Interviewer: The target is an anti-sigma factor antagonist from an Oscillospiraceae bacterium: MNSDSSVEIVTQGKTVTAYLKGEIDHHNAGALRQRIDEAVTHRQPEILSLDFAGVSFMDSSGIGLVMGRYRLIENTGCQFYITNLSPHAYKVMQLAGLEKIAMLKKRKDERK

The starting binder is a nanobody, numbered sequentially along its chain: EVQLVESGGGLVQAGGSLRLSCVASGIKISRYAWAWYRQPPGNERDWVATIFGDVTNSADSVKGRFTVSRDNAKNTLYLQMNSLEPEDTATYYCWDAEHEIWGQGTLVTVSS

Structure prediction before any mutation:
Amino acid sequence: MNSDSSVEIVTQGKTVTAYLKGEIDHHNAGALRQRIDEAVTHRQPEILSLDFAGVSFMDSSGIGLVMGRYRLIENTGCQFYITNLSPHAYKVMQLAGLEKIAMLKKRKDERK
Amino acid sequence: EVQLVESGGGLVQAGGSLRLSCVASGIKISRYAWAWYRQPPGNERDWVATIFGDVTNSADSVKGRFTVSRDNAKNTLYLQMNSLEPEDTATYYCWDAEHEIWGQGTLVTVSS
Repeated sequence: MNSDSSVEIVTQGKTVTAYLKGEIDHHNAGALRQRIDEAVTHRQPEILSLDFAGVSFMDSSGIGLVMGRYRLIENTGCQFYITNLSPHAYKVMQLAGLEKIAMLKKRKDERK
Repeated sequence: EVQLVESGGGLVQAGGSLRLSCVASGIKISRYAWAWYRQPPGNERDWVATIFGDVTNSADSVKGRFTVSRDNAKNTLYLQMNSLEPEDTATYYCWDAEHEIWGQGTLVTVSS
């Protein structure tokens, strides 16, 4: 089954972007969130973005990953983006109410 | 075979309190994301709150009045509703994000 998951943290000015890669499930989400939280706490960004372009599989723990990061930044004025979601992940996160706490963006198929 | 059964709805006076339950079978609630929705008469379903682990997020319209919680031993999710207003009248549903299934709903009527 899935064996690898990772996150690449990129900071640029006041923006922290976490590029998630591989499979996200309840077994590996803890390590991913710890890496993101360390970056956010250290950098205190004005923008936090979680990028899902490299995510090949996600169970509902992906929802928890988003919610937990919102809790960390909600009183800081930091803007929150969730980008490059597959159509299914976008729908599931929408139904979980996450549009109320973050800007959700689907992975774009070019030419539109 | 995941099943969700809501209960605890009824008629309550404005200003009152009510606790809804969602009993899950075929799945452990501690591993997944769960949401409460409500559907007012003649309207679409509206998101109320989401819980994953100990992290919760709620719609602004209910923040401070409604609390989502869980009892893992009873495999039950709760929605504690305080300071109820007539606009809270709706059928309340729980939703399992992992299997994308809904319960059958429980009706809450708040009279003035």

Designer: Every structure here, and every gain, loss or lack of change, is computed rather than measured.

Interviewer: The first design is E100R, in the binder's CDR3, where the glutamate hydrogen-bonds to the target's H88. What happens?

Designer: It is predicted to be strongly deleterious, and the starting sequence remains the reference. The model cannot place the variant reliably, so there are no new contacts to read. Arginine is longer and reverses the charge, which probably makes it a poor partner for that histidine.

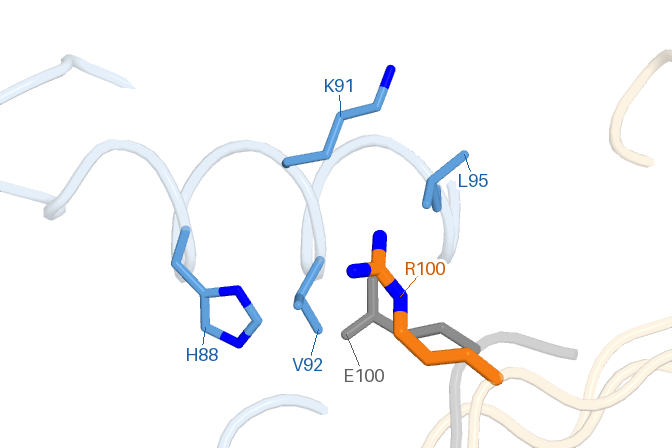
E100R near the target's H88, K91, V92 and L95, with the old side chain gray, the new one orange and target residues blue. Each close-up shows one of several predicted models, with close polar atoms joined by dashes; a bond that most other predictions lack is treated as absent in the text.

Interviewer: Also in CDR3, W95 rests against the target's L95 and A96. How does W95Y fare?

Designer: It ranks far lower, with no dependable binding geometry. Tyrosine is still aromatic, but smaller and tipped with a hydroxyl. This hydrophobic patch seems to need tryptophan's broader face.

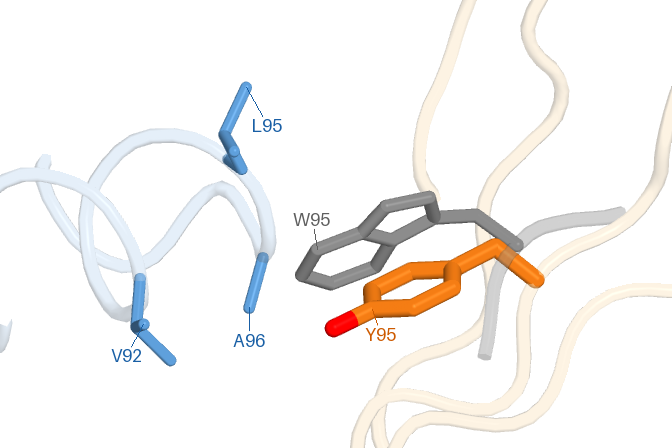
W95Y beside the target's V92, L95 and A96.

Interviewer: Next come R31Q and A33P in CDR1, with T50I in CDR2. R31 only grazes the target's H26 and S60. A33 makes a backbone hydrogen bond to S60 and touches I63, while T50 contacts M67 and A96 and hydrogen-bonds to the A96 backbone.

Designer: The modelled interface deteriorates sharply, and the binder's position becomes uncertain. Proline lacks a backbone NH and isoleucine lacks threonine's hydroxyl, so either could cost a hydrogen bond, but the mutations cannot be judged separately.

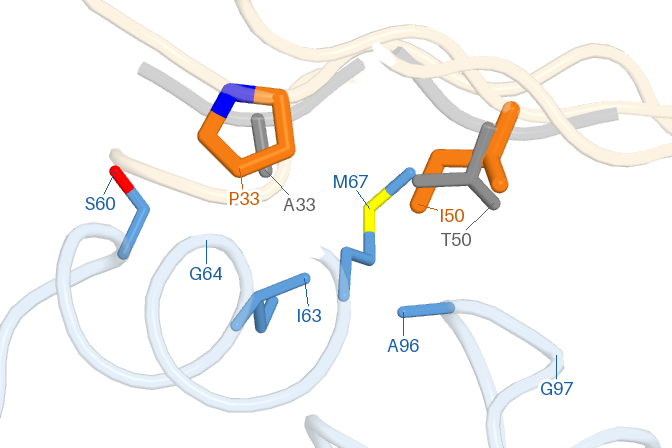
T50I and A33P with the target's S60, I63, G64, M67, A96 and G97.

Interviewer: What about A33L alone, replacing that alanine next to the target's S60 and I63?

Designer: A much weaker binder is expected, and no convincing complex emerges. Where the binder's backbone comes close enough to hydrogen-bond to the target, there is probably little room for a leucine.

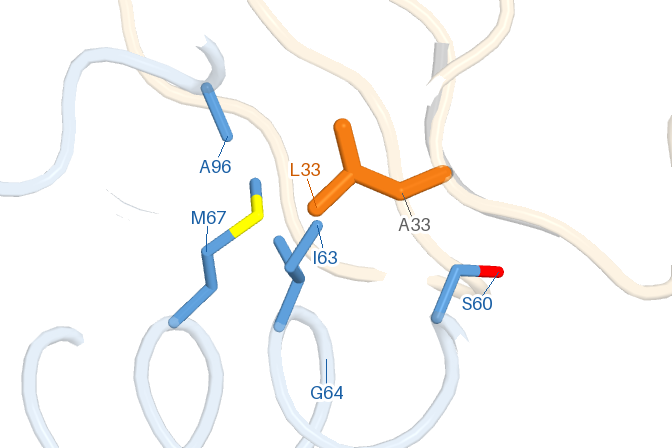
A33L overlaid on the reference pose, near the target's S60, I63, G64, M67 and A96.

Interviewer: Now Y32M, A33G and F52L. Y32 brushes the target's S60, A33 meets S60 and I63, and F52 in CDR2 lies against S61 and G64.

Designer: This design also ranks far lower and has no trustworthy placement. Glycine removes the methyl beside I63 and loosens the backbone, while leucine replaces a flat ring. Both are plausible costs, though neither is isolated here.

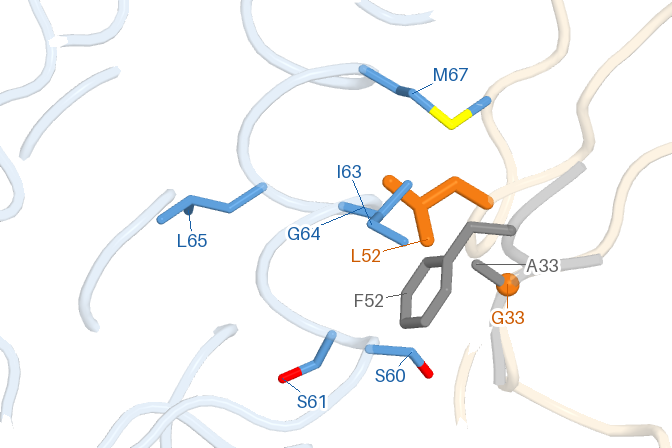
F52L and A33G overlaid on the reference pose, with the target's S60, S61, I63, G64, L65 and M67.

Interviewer: Back to the glutamate that bonds to the target's H88. What does E100Y do?

Designer: It is predicted to bind more weakly, so we keep the reference. Tyrosine still hydrogen-bonds to H88 and adds packing against H88 and V92, so the contacts alone don't explain the loss. Taken with the arginine result, it suggests that the negative charge or smaller size of glutamate matters.

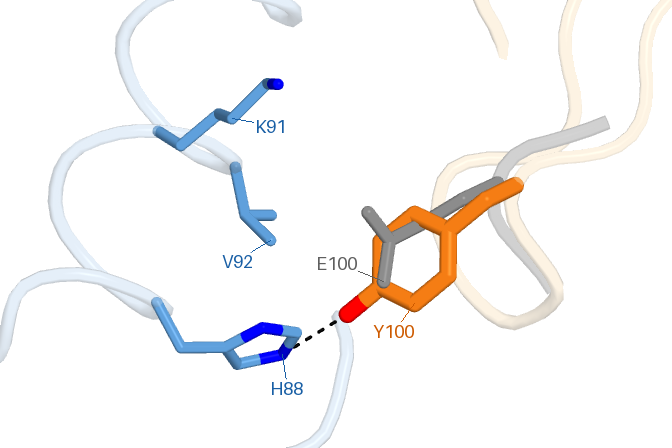
E100Y beside the target's H88, K91 and V92.

Interviewer: And F52I alone, changing the ring that covers the target's S61 and G64?

Designer: The modelled interface deteriorates badly. Isoleucine touches G64 and M67 but leaves S61, the binder shifts, and its E98 loses a hydrogen bond to the target's S60. Glycine leaves a flat spot on a helix, and an aromatic ring probably sits there better than a branched side chain.

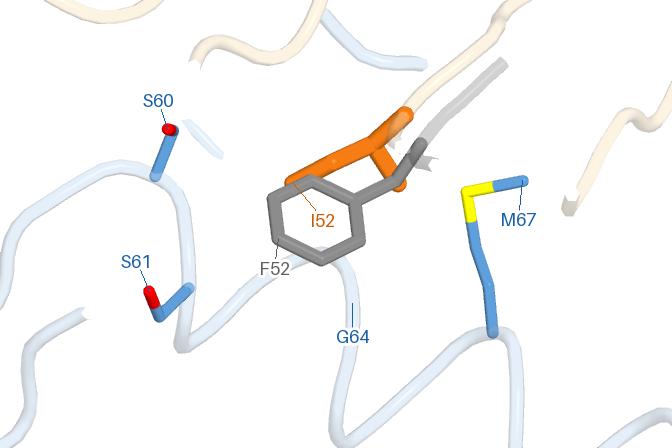
F52I with the target's S60, S61, G64 and M67.

Interviewer: R31K swaps one positive residue for another, where the arginine skims the target's H26 and S60.

Designer: That is predicted to be neutral, and it is not carried forward. Lysine settles against H26, but this peripheral contact appears to count for little.

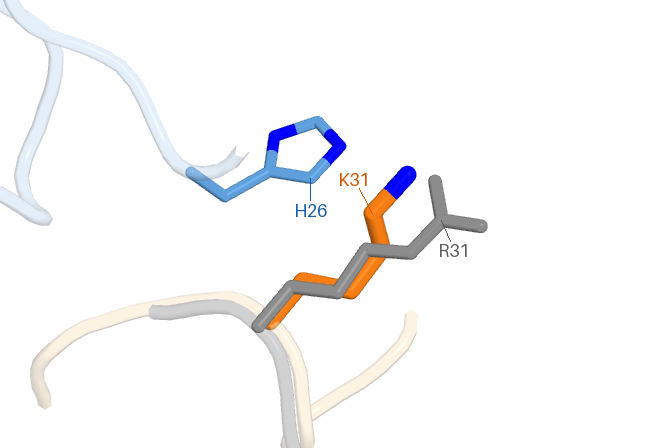
R31K next to the target's H26.

Interviewer: Take R31P, A33K and F52S together. R31 is near the target's H26 and S60, A33 meets S60 and I63, and F52 covers S61 and G64.

Designer: Predicted binding is far weaker, with no reliable arrangement of the two proteins. A long lysine at 33 and no ring at 52 both resemble earlier losses, although this design cannot apportion the blame.

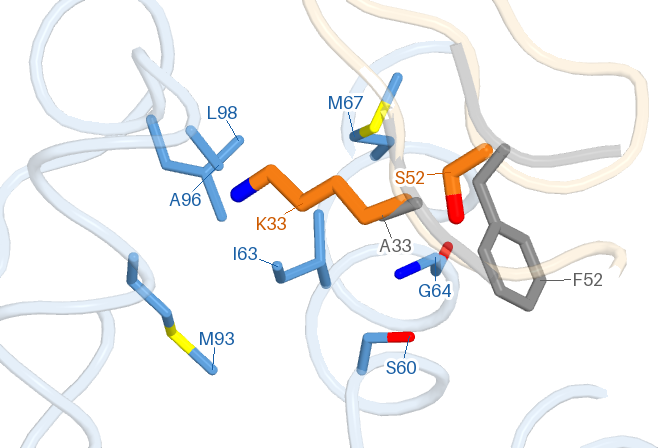
A33K and F52S overlaid on the reference pose, with the target's S60, I63, G64, M67, M93, A96 and L98.

Interviewer: In CDR3, how about A97N, E98Y and E100W? A97 lightly touches the target's S60, I63 and V92. E98 hydrogen-bonds to the side chain and backbone of S60, and lies against the similarly charged D59. E100 bonds to H88.

Designer: The combination is predicted to be highly deleterious, and the model finds no credible complex. Removing the like-charge pair might seem attractive, but both hydrogen-bonding glutamates give way to bulky rings. Lost bonds, crowding or both could be responsible.

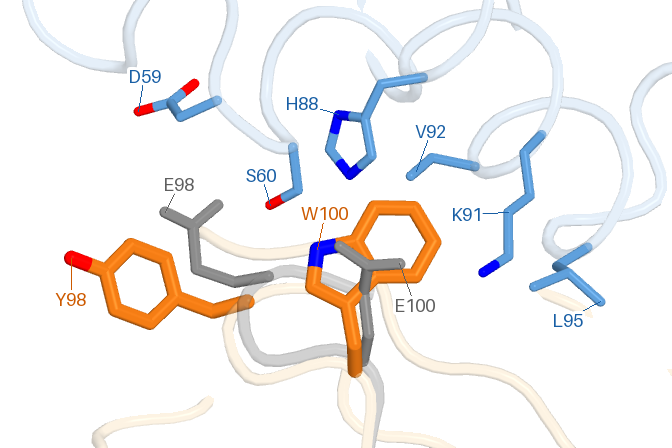
E100W and E98Y overlaid on the reference pose, near the target's D59, S60, H88, K91, V92 and L95.

Interviewer: N57 in CDR2 makes only faint contact with the target's M67, Y70, R71 and I101. What comes of N57L?

Designer: The modelled interface improves, and this becomes the reference. Leucine nestles against M67, Y70 and I101, and the binder's F52 now reaches M67 too. A nonpolar side chain of similar size likely suits this largely hydrophobic patch better than an amide does.

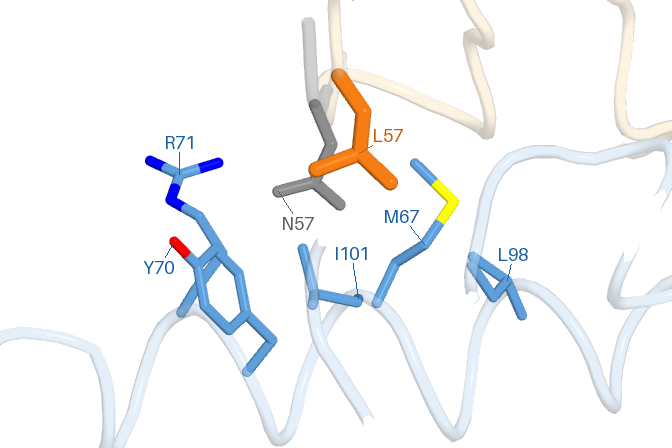
N57L among the target's M67, Y70, R71, L98 and I101.

Interviewer: On that background come R31G, Y32H and V55D. R31 and Y32 just brush the target's S60, and V55 in CDR2 leans on M67 and R71.

Designer: This is expected to be a stronger binder, and all three mutations enter the reference. G31 and H32 still only brush S60. D55 keeps valine's contacts and adds a salt bridge to R71, while the binder's E100 gains contact with V92. The salt bridge is a natural explanation, but V55D is not tested alone.

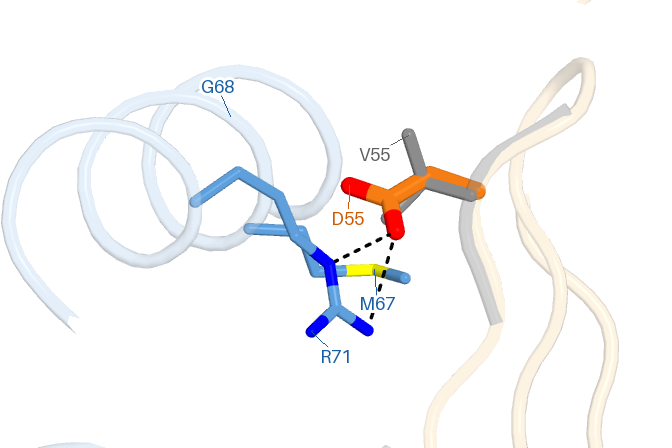
V55D beside the target's M67, G68 and R71.

Interviewer: F52 now touches the target's S61, G64 and M67. What about F52Y?

Designer: It ranks about level, so phenylalanine stays. Tyrosine keeps S61 and G64 but gives up M67. Set against isoleucine, this suggests that a flat ring over S61 and G64 is what counts, with the hydroxyl tolerated.

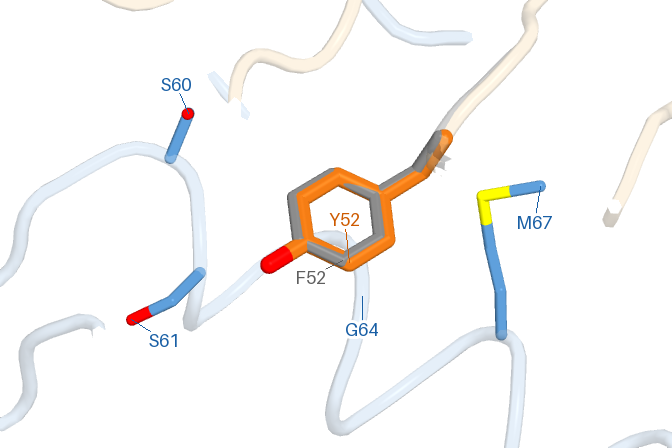
F52Y with the target's S60, S61, G64 and M67.

Interviewer: S58 in CDR2 is just within reach of the target's K100. How does S58D do?

Designer: Predicted binding is essentially unchanged, and serine is retained. The aspartate remains at the fringe of K100 and forms no salt bridge. Opposite charges probably gain little unless they are positioned to pair.

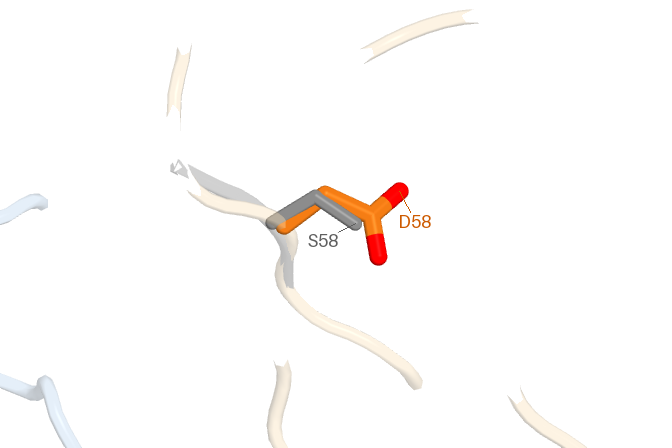
S58D, with no target residue close enough to be drawn.

Interviewer: Now D55P, T56V and E100L. D55 contacts the target's M67 and pairs with R71, T56 makes a backbone hydrogen bond to R71, and E100 bonds to H88 while touching H88 and V92.

Designer: The design ranks far below the reference. P55 keeps only M67, V56 merely grazes M67, and L100 hardly reaches H88 and V92. The polar links to both R71 and H88 disappear, which probably explains the drop, though their individual shares are unknown.

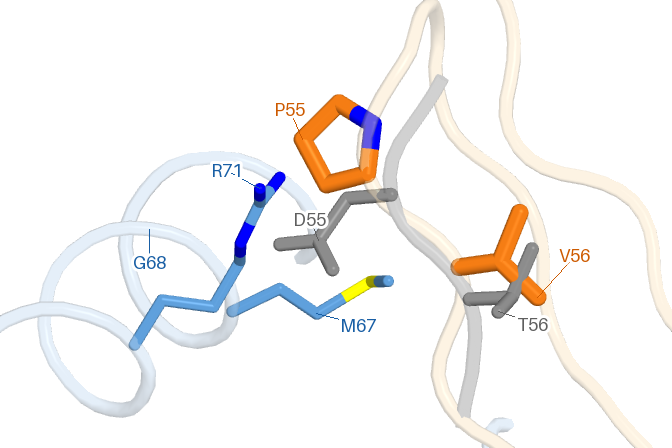
D55P and T56V near the target's M67, G68 and R71.

Interviewer: W34 in CDR1 has no persistent contact with the target. What does W34L do?

Designer: It is predicted to be beneficial and joins the reference. Leucine makes no lasting target contact either, though the binder's F52 gains contact with the target's S60. The contacts don't really explain the gain. This position usually faces a nanobody's core, so it may subtly adjust the nearby loops.

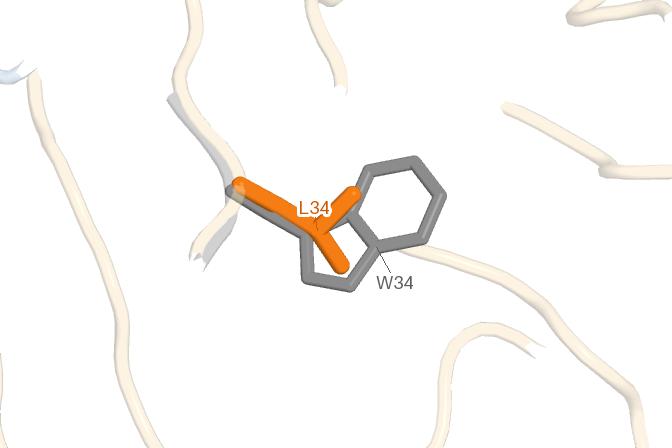
W34L, with no target residue near enough to be shown.

Interviewer: Which design is best overall?

Designer: That one, carrying R31G, Y32H, W34L, V55D and N57L. It has a confidently modelled interface and is predicted to bind far more tightly than the start: EVQLVESGGGLVQAGGSLRLSCVASGIKISGHALAWYRQPPGNERDWVATIFGDDTLSADSVKGRFTVSRDNAKNTLYLQMNSLEPEDTATYYCWDAEHEIWGQGTLVTVSS

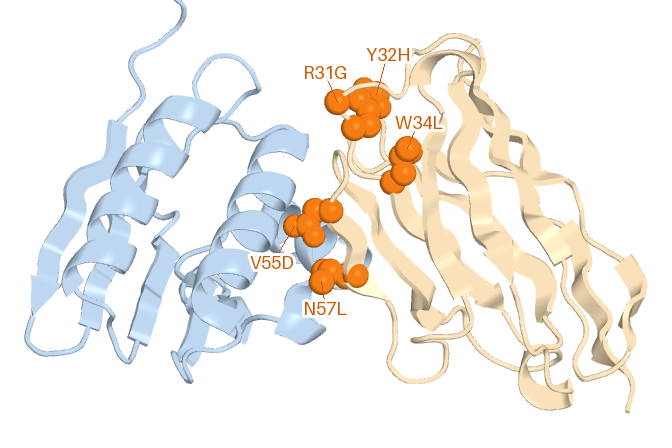
The whole final complex, with the target pale blue, the binder pale orange and side chains that differ from the start as orange spheres.

Interviewer: So what does this target want from a binder?

Designer: The predictions favor a close fit along the target helix from S60 to R71. That means a small alanine at binder position 33, its backbone bonded to S60, and phenylalanine or tyrosine at 52 over S61 and G64. Leucine suits 57, against M67 and I101. The best design also engages R71 through aspartate at 55 and the backbone of T56.

Around the target's V92, L95 and A96, they favor tryptophan at binder position 95. The binder's Y37 and T50 hydrogen-bond to the target backbone there, and its W47 covers A96, G97 and K100. Its glutamates at 98 and 100 bond to the target's S60 and H88, and its framework D60 pairs with the target's K100.

Within the binder, the predictions argue against bulk at 33, losing the ring at 52, a smaller ring at 95, and arginine or tyrosine at 100, and against stripping the polar links to R71 and H88 together. Binder position 31 appears tolerant, a negative charge at 58 adds nothing evident, and leucine is preferred to tryptophan at 34 even without a steady target contact.